Q: What is the target, and where does the binder sit?

A: It is a c-type cytochrome from Pseudomonadota. The binder, a nanobody, lies across a mostly helical surface with a hydrophobic patch and polar margins. Every structure and binding change here comes from a prediction model, with nothing measured in the lab.

Q: These are the sequences, each numbered sequentially rather than by an antibody scheme.

Target: MIDVRRALFTLIGSNFRPVGDTLQGKIPYDAADIQKRVARVAFLAPQLSEVFPDFSATGETKAKPEIWSKRADFDGKLKDFQTHALALAQVVEKDAGNADAFKAAAAAVGKDCKGCHDDYKSK

Starting nanobody: QVQLQESGGGLVQAGGSLRLSCAASGNTISKYIMGWYRQAPGKEREFVAGILKSGTFYADSVKGRFTISRDNAKNTVYLQMNSLKPEDTAVYYCAALSTSSPELYWGQGTQVTVSS

Predicted structure:
Amino acid sequence: MIDVRRALFTLIGSNFRPVGDTLQGKIPYDAADIQKRVARVAFLAPQLSEVFPDFSATGETKAKPEIWSKRADFDGKLKDFQTHALALAQVVEKDAGNADAFKAAAAAVGKDCKGCHDDYKSK
Amino acid sequence: QVQLQESGGGLVQAGGSLRLSCAASGNTISKYIMGWYRQAPGKEREFVAGILKSGTFYADSVKGRFTISRDNAKNTVYLQMNSLKPEDTAVYYCAALSTSSPELYWGQGTQVTVSS
Repeated sequence: MIDVRRALFTLIGSNFRPVGDTLQGKIPYDAADIQKRVARVAFLAPQLSEVFPDFSATGETKAKPEIWSKRADFDGKLKDFQTHALALAQVVEKDAGNADAFKAAAAAVGKDCKGCHDDYKSK
Repeated sequence: QVQLQESGGGLVQAGGSLRLSCAASGNTISKYIMGWYRQAPGKEREFVAGILKSGTFYADSVKGRFTISRDNAKNTVYLQMNSLKPEDTAVYYCAALSTSSPELYWGQGTQVTVSS
């Protein structure tokens, strides 16, 4: 379980990092690459709801126990991330050249990542 | 609304190959991000492979061994599985994500059993 969870976050993170770097101006906007990465994140995001069963609360993990004790809040943040990740993929697919729409949608996803990590991820 | 039906599972010896098919009906697969997940007994479903208009992507555990492809004319997605290992034993599910809905649509699954 934790191996599947770790692999899922690694794959999501490796695809979203360049999206975040593009949003911050650290790398130039590459419409084709962004389109691929945001679609991958949107496809992977629904599985996040399946990788935190109660029996995985113990063991080697960076996940905080508050995930399981504050489950309703955690699940809400996951749903927000899933919804925003899909919206970002829709924006980029329909109009890859619309930088303002990309920036707004990507910022929403980035806030979801930070918000969940601040509350539920140890260093 | 898309309906997905997997086929092609079975028993195979380690090192062997299988090709899974996912036939879609009710809508065209070109409107979806398509992929495969798998679930071993007592484990959560894990991502295997996905296919977009712009290309494919894979879980690290299957890269170089599995290939996802699609045939839009037949409305079907395939998973070619080579160099199979006992660890690949699972129920394999076809999955579809519409860009207009945050929910995955799932097939019923097909069993793959890899014997040593």

How do they meet?

A: Binder residues I33, Y37, F47, F57, L97 and L104 surround target F43. Nearby, binder R45 forms a salt bridge with target E50. Each candidate is compared with the working design, the best so far, initially this starting sequence.

Q: What does L97S do in CDR3?

A: Predicted affinity falls. Leucine rests against target A42, F43 and L86, while the serine candidate has no reliable placement. A small polar group probably cannot fill that hydrophobic space.

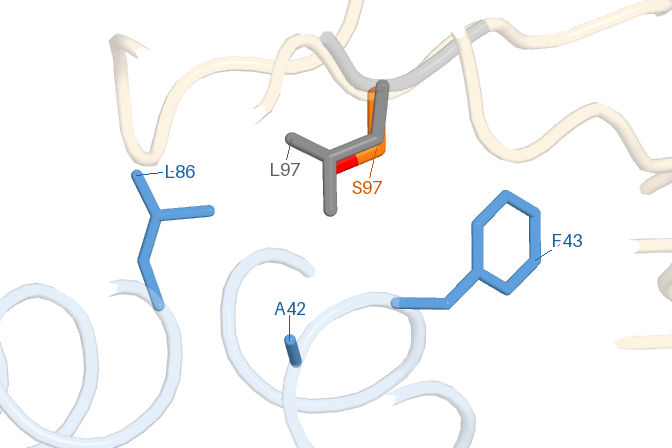
L97S beside target A42, F43 and L86, with the old side chain gray, the new one orange and target residues blue. In every panel, a dashed line is a polar contact in that particular model; some don't hold up in repeat predictions, and the text doesn't count them.

Q: And F57L, in CDR2?

A: It is predicted to bind more weakly. The ring lies against target R40, F43 and L44. Leucine's contacts are uncertain, but hydrophobicity alone seems insufficient.

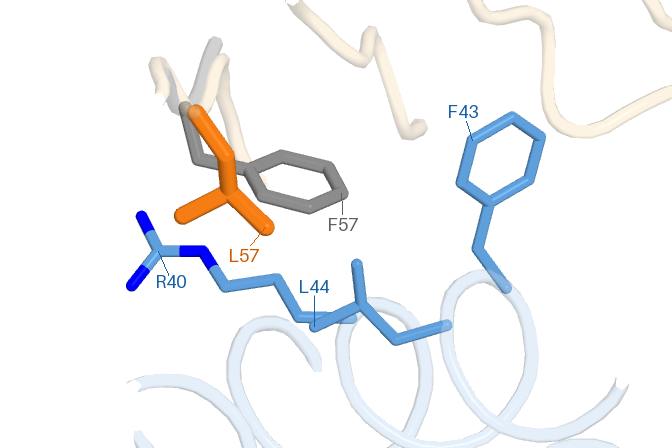
F57L overlaid on the earlier pose, near target R40, F43 and L44.

Q: What about F57T?

A: It underperforms in silico, with no dependable pose. Threonine, like leucine, lacks the broad flat face that may suit this patch, so F57 stays.

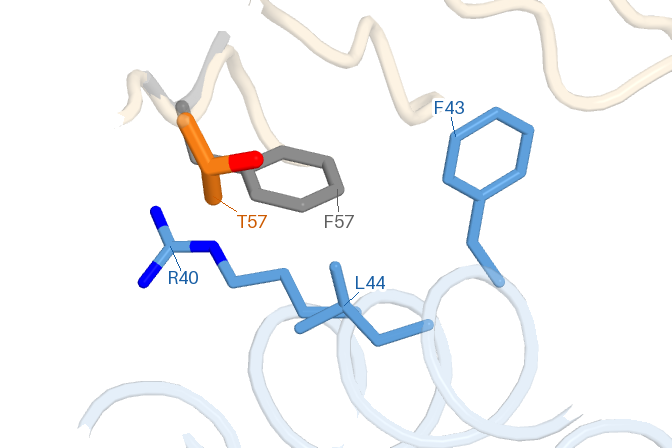
F57T overlaid on the earlier pose, with target R40, F43 and L44.

Q: How does L52Q fare in the same loop?

A: Predicted binding is weaker. Leucine touches target A39, whose methyl group offers an amide no hydrogen bond. That may be the cost, though glutamine's position is unresolved.

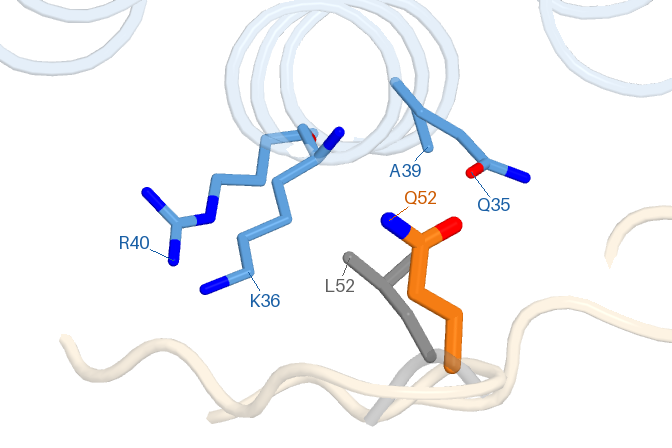
L52Q overlaid on the earlier pose, near target K36, A39 and R40.

Q: What happens with L104D in CDR3?

A: The substitution is predicted to be damaging. Leucine contacts target F43 and P46. The candidate's pose is uncertain, but a charge would plausibly be unwelcome against those nonpolar rings.

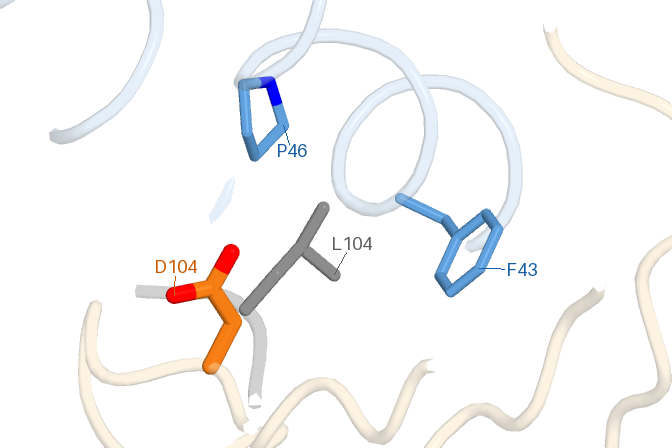
L104D overlaid on the earlier pose, beside target F43 and P46.

Q: And L104A?

A: Predicted affinity falls, again without a clear pose. Alanine is uncharged, so charge cannot be the whole story; it may be too short to reach those rings.

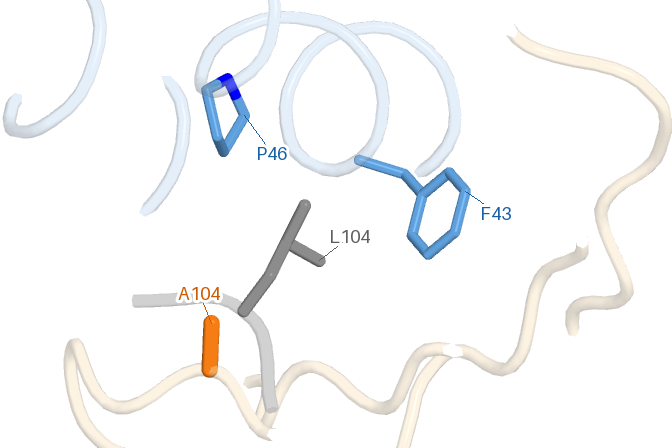
L104A overlaid on the earlier pose, with target F43 and P46.

Q: What about L104I?

A: It underperforms in silico and cannot be placed confidently. Isoleucine matches leucine's size but branches nearer the backbone, suggesting that shape matters too. The starting sequence remains the working design.

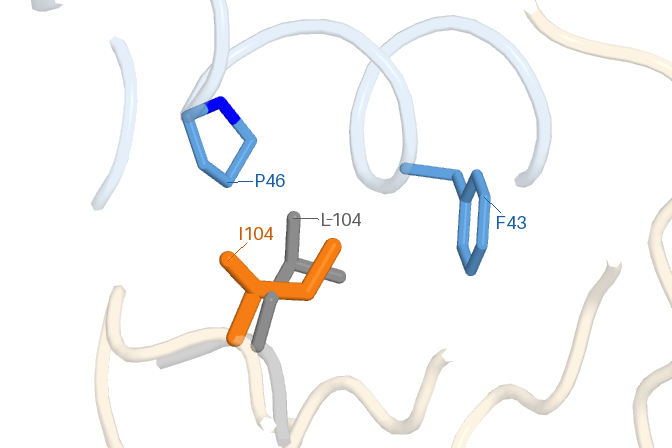
L104I beside target F43 and P46.

Q: What do L52S in CDR2 and S100F and P102R in CDR3 do together?

A: This candidate is predicted to bind more tightly and becomes the working design. Serine only grazes target A39, where leucine sat snugly. Binder S100 and P102 made little contact, whereas F100 hydrogen-bonds through its backbone to target Q90, and R102 lies along target L86 and A87.

Elsewhere, the backbone of binder T56 bonds to target R40, and binder T99 bonds to target E93. Target F43 gains binder A95 as a neighbor and loses L104. Better coverage by CDR3 may help, but no single substitution can be credited.

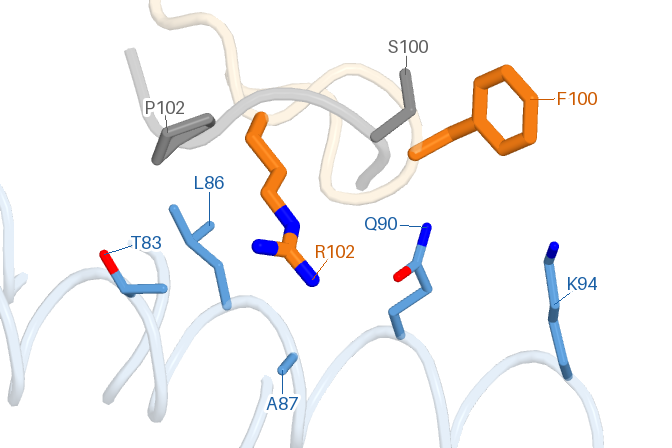
S100F and P102R near target L86, A87, Q90 and K94.

Q: On that background, what does I33V do in CDR1?

A: Predicted binding is weaker. Isoleucine touches target A39 and F43. Valine, one carbon shorter, may leave a gap, though its contacts are unclear.

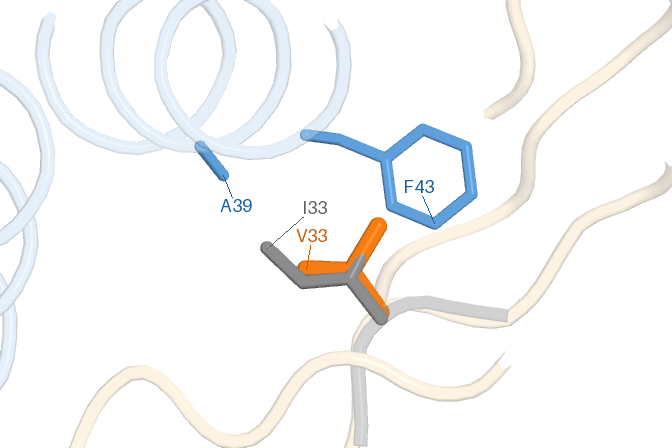
I33V beside target A39 and F43.

Q: And T99S, in CDR3?

A: Predicted affinity falls sharply, and no trustworthy pose emerges. Threonine rests on target A89 and hydrogen-bonds to target E93. Serine keeps the hydroxyl, so the missing methyl group probably matters, for packing or loop shape.

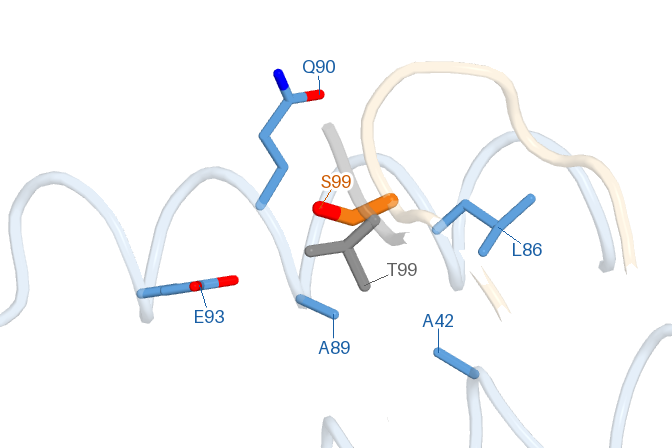
T99S near target A89, Q90 and E93.

Q: How does L104I fare in this working design?

A: It is predicted to bind more weakly. Leucine now rests only on target P46, and isoleucine's placement is uncertain. The preference for leucine's shape seems to hold in both backgrounds.

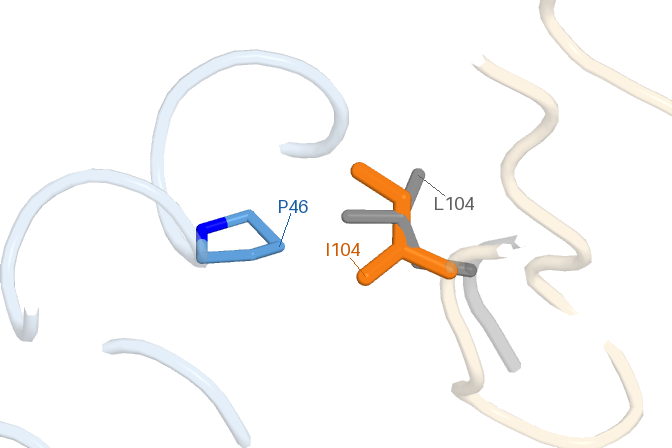
L104I beside target P46.

Q: What about R102V?

A: It is predicted to be highly damaging. Arginine's long chain lies against target L86 and A87. Short, branched valine may lack the reach, although there is no firm pose to confirm this.

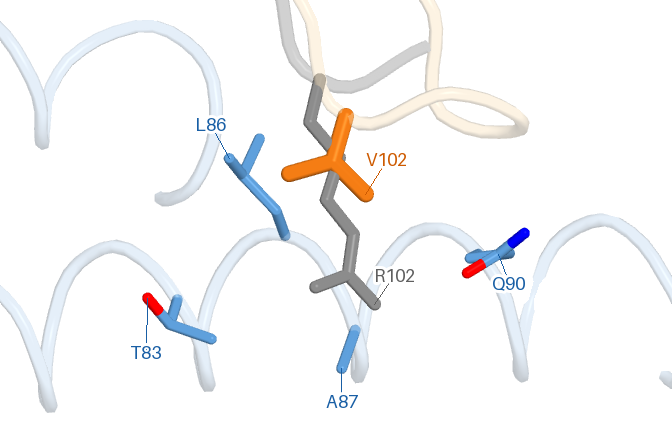
R102V near target L86, A87 and Q90.

Q: What happens when F57A, L97T and F100L are combined?

A: Predicted binding is far weaker, with no settled pose. Binder F57 covers target R40 and F43, binder L97 meets target A42, F43 and L86, and binder F100's backbone bonds to target Q90. Shrinking two neighbors of the central aromatic ring is a plausible cause, but the effects are not separated.

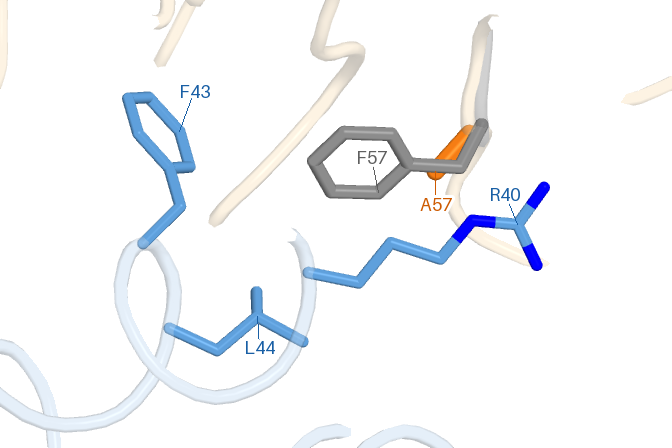
F57A overlaid on the earlier pose, near target R40, F43 and L44.

Q: And S52L, S54R and A95I together?

A: The candidate underperforms badly in silico. Binder S52 brushes target A39, binder S54 touches target K36, and binder A95 meets target F43. All three grow, so crowding is possible, as is repulsion between arginine and the target's lysine. Without a reliable pose, the cause stays open, and the working design is unchanged.

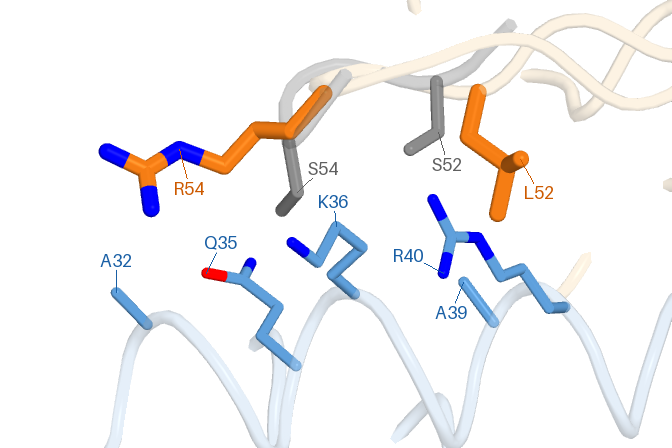
S52L and S54R near target K36, A39 and R40.

Q: What does T99I do?

A: Predicted affinity rises, and this becomes the working design. Isoleucine gives up the hydrogen bond to target E93, but lies against target A89 and Q90 and bonds to the latter through its backbone. Binder E44 also gains contact with target V4. Taken with the serine result, this suggests that nonpolar bulk matters more here than a hydroxyl.

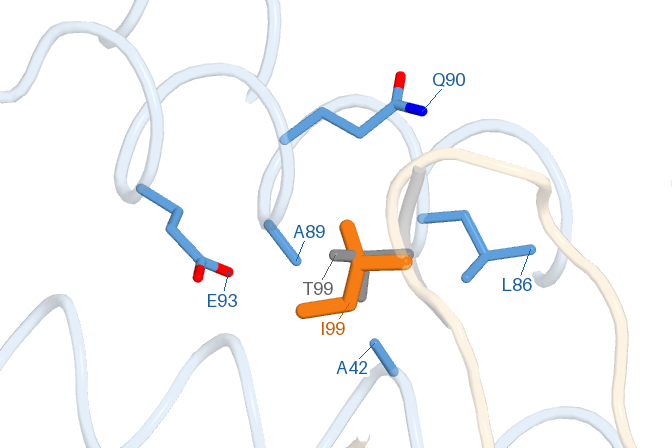
T99I near target A89, Q90 and E93.

Q: How does F100L fare alone?

A: It is predicted to be tolerated, with essentially no change. Phenylalanine now lies against target Q90, E93 and K94. Leucine keeps the latter two contacts and the backbone bond to target Q90, while binder E44 and I99 pick up target P53 and A39, respectively. The ring seems dispensable, so the earlier triple's loss probably involved its other substitutions. F100 is retained.

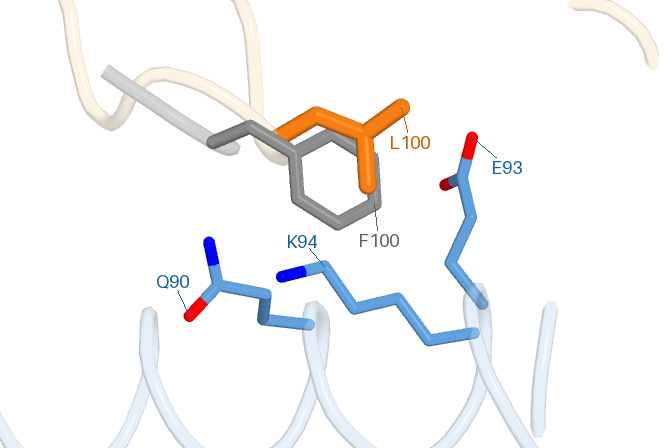
F100L beside target Q90, E93 and K94.

Q: What about Y58F in CDR2?

A: Predicted binding is about the same. Either ring only skims target L11, so the hydroxyl probably contributes little. Binder K53 gains contact with target E93 without evident benefit, and Y58 stays.

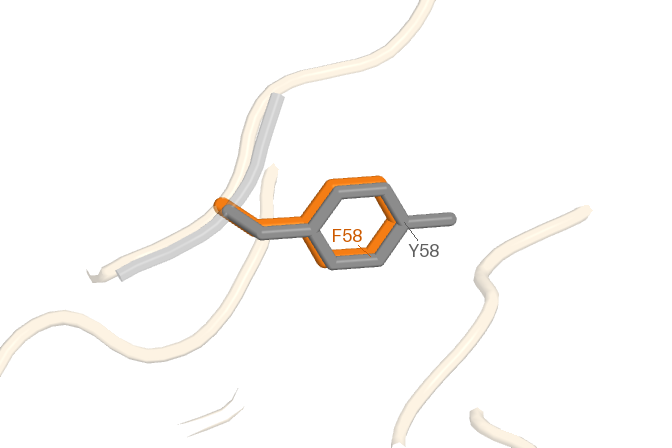
Y58F, with no target residue close enough to be drawn.

Q: And G55D, in the same loop?

A: It outperforms in silico and is carried forward. Glycine has no consistent contact, while aspartate rests against target K36 and forms a salt bridge with target R40. Binder S54 and T56 lose their respective contacts with those residues, but placing a negative charge beside two positive ones apparently outweighs that.

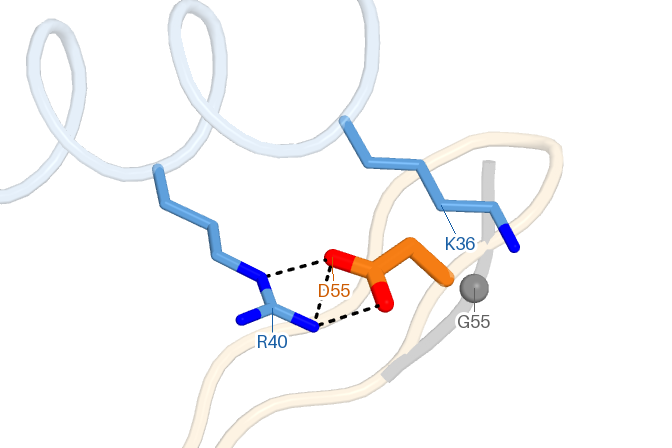
G55D beside target K36 and R40.

Q: What does G35Q do in CDR1?

A: It is predicted to bind much more weakly and is discarded. Glycine lies at the very edge of contact with target F43. Having no side chain, it may leave room for that ring which glutamine would take away, though the candidate's pose is unresolved.

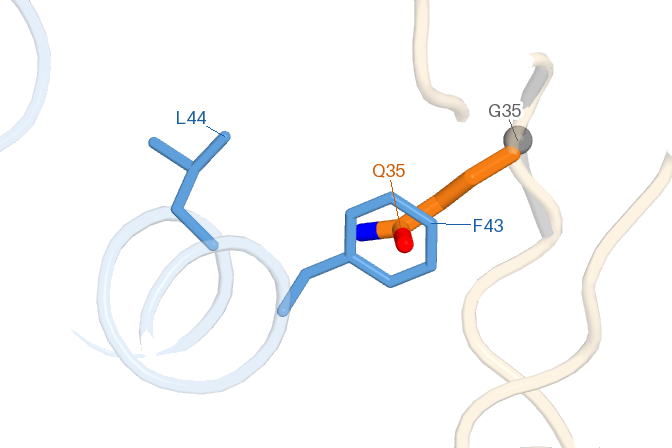
G35Q overlaid on the earlier pose, near target F43 and L44.

Q: Which design is best overall?

A: The one carrying L52S, G55D, T99I, S100F and P102R. Its predicted binding is far stronger than the starting design's, and its modelled interface is moderately confident.

Final nanobody: QVQLQESGGGLVQAGGSLRLSCAASGNTISKYIMGWYRQAPGKEREFVAGISKSDTFYADSVKGRFTISRDNAKNTVYLQMNSLKPEDTAVYYCAALSIFSRELYWGQGTQVTVSS

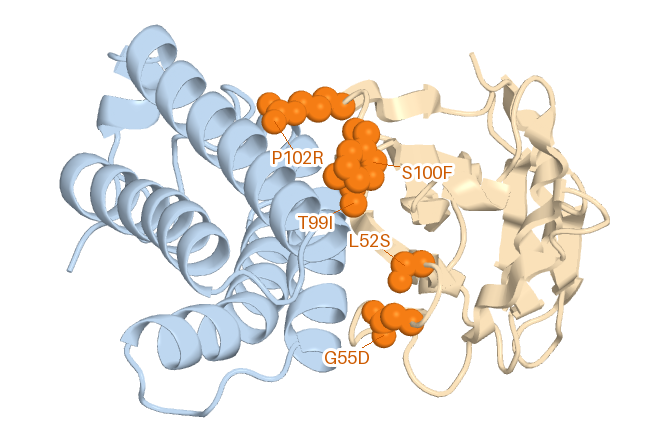
The final complex, with the target pale blue, the binder pale orange and side chains that differ from the start as orange spheres.

Q: What does this target want from a binder?

A: The predictions favor a fitted hydrophobic cradle around target F43: binder I33, aromatic F57 and L97, with room left at G35 and L104 against target P46. Binder Y37 and F47 complete it, and binder R45 pairs with target E50, though these three are never varied.

Along the target helix from L86 to K94, the predictions favor isoleucine at binder position 99, phenylalanine or leucine at 100, and long arginine at 102, which also hydrogen-bonds to target Q90 in the final design. Beside target K36 and R40, they favor aspartate at binder position 55.

They argue against shrinking the cradle's side chains or making them polar, replacing binder L104 even with its isomer, shortening binder residues 99 or 102, and filling the space at binder G35.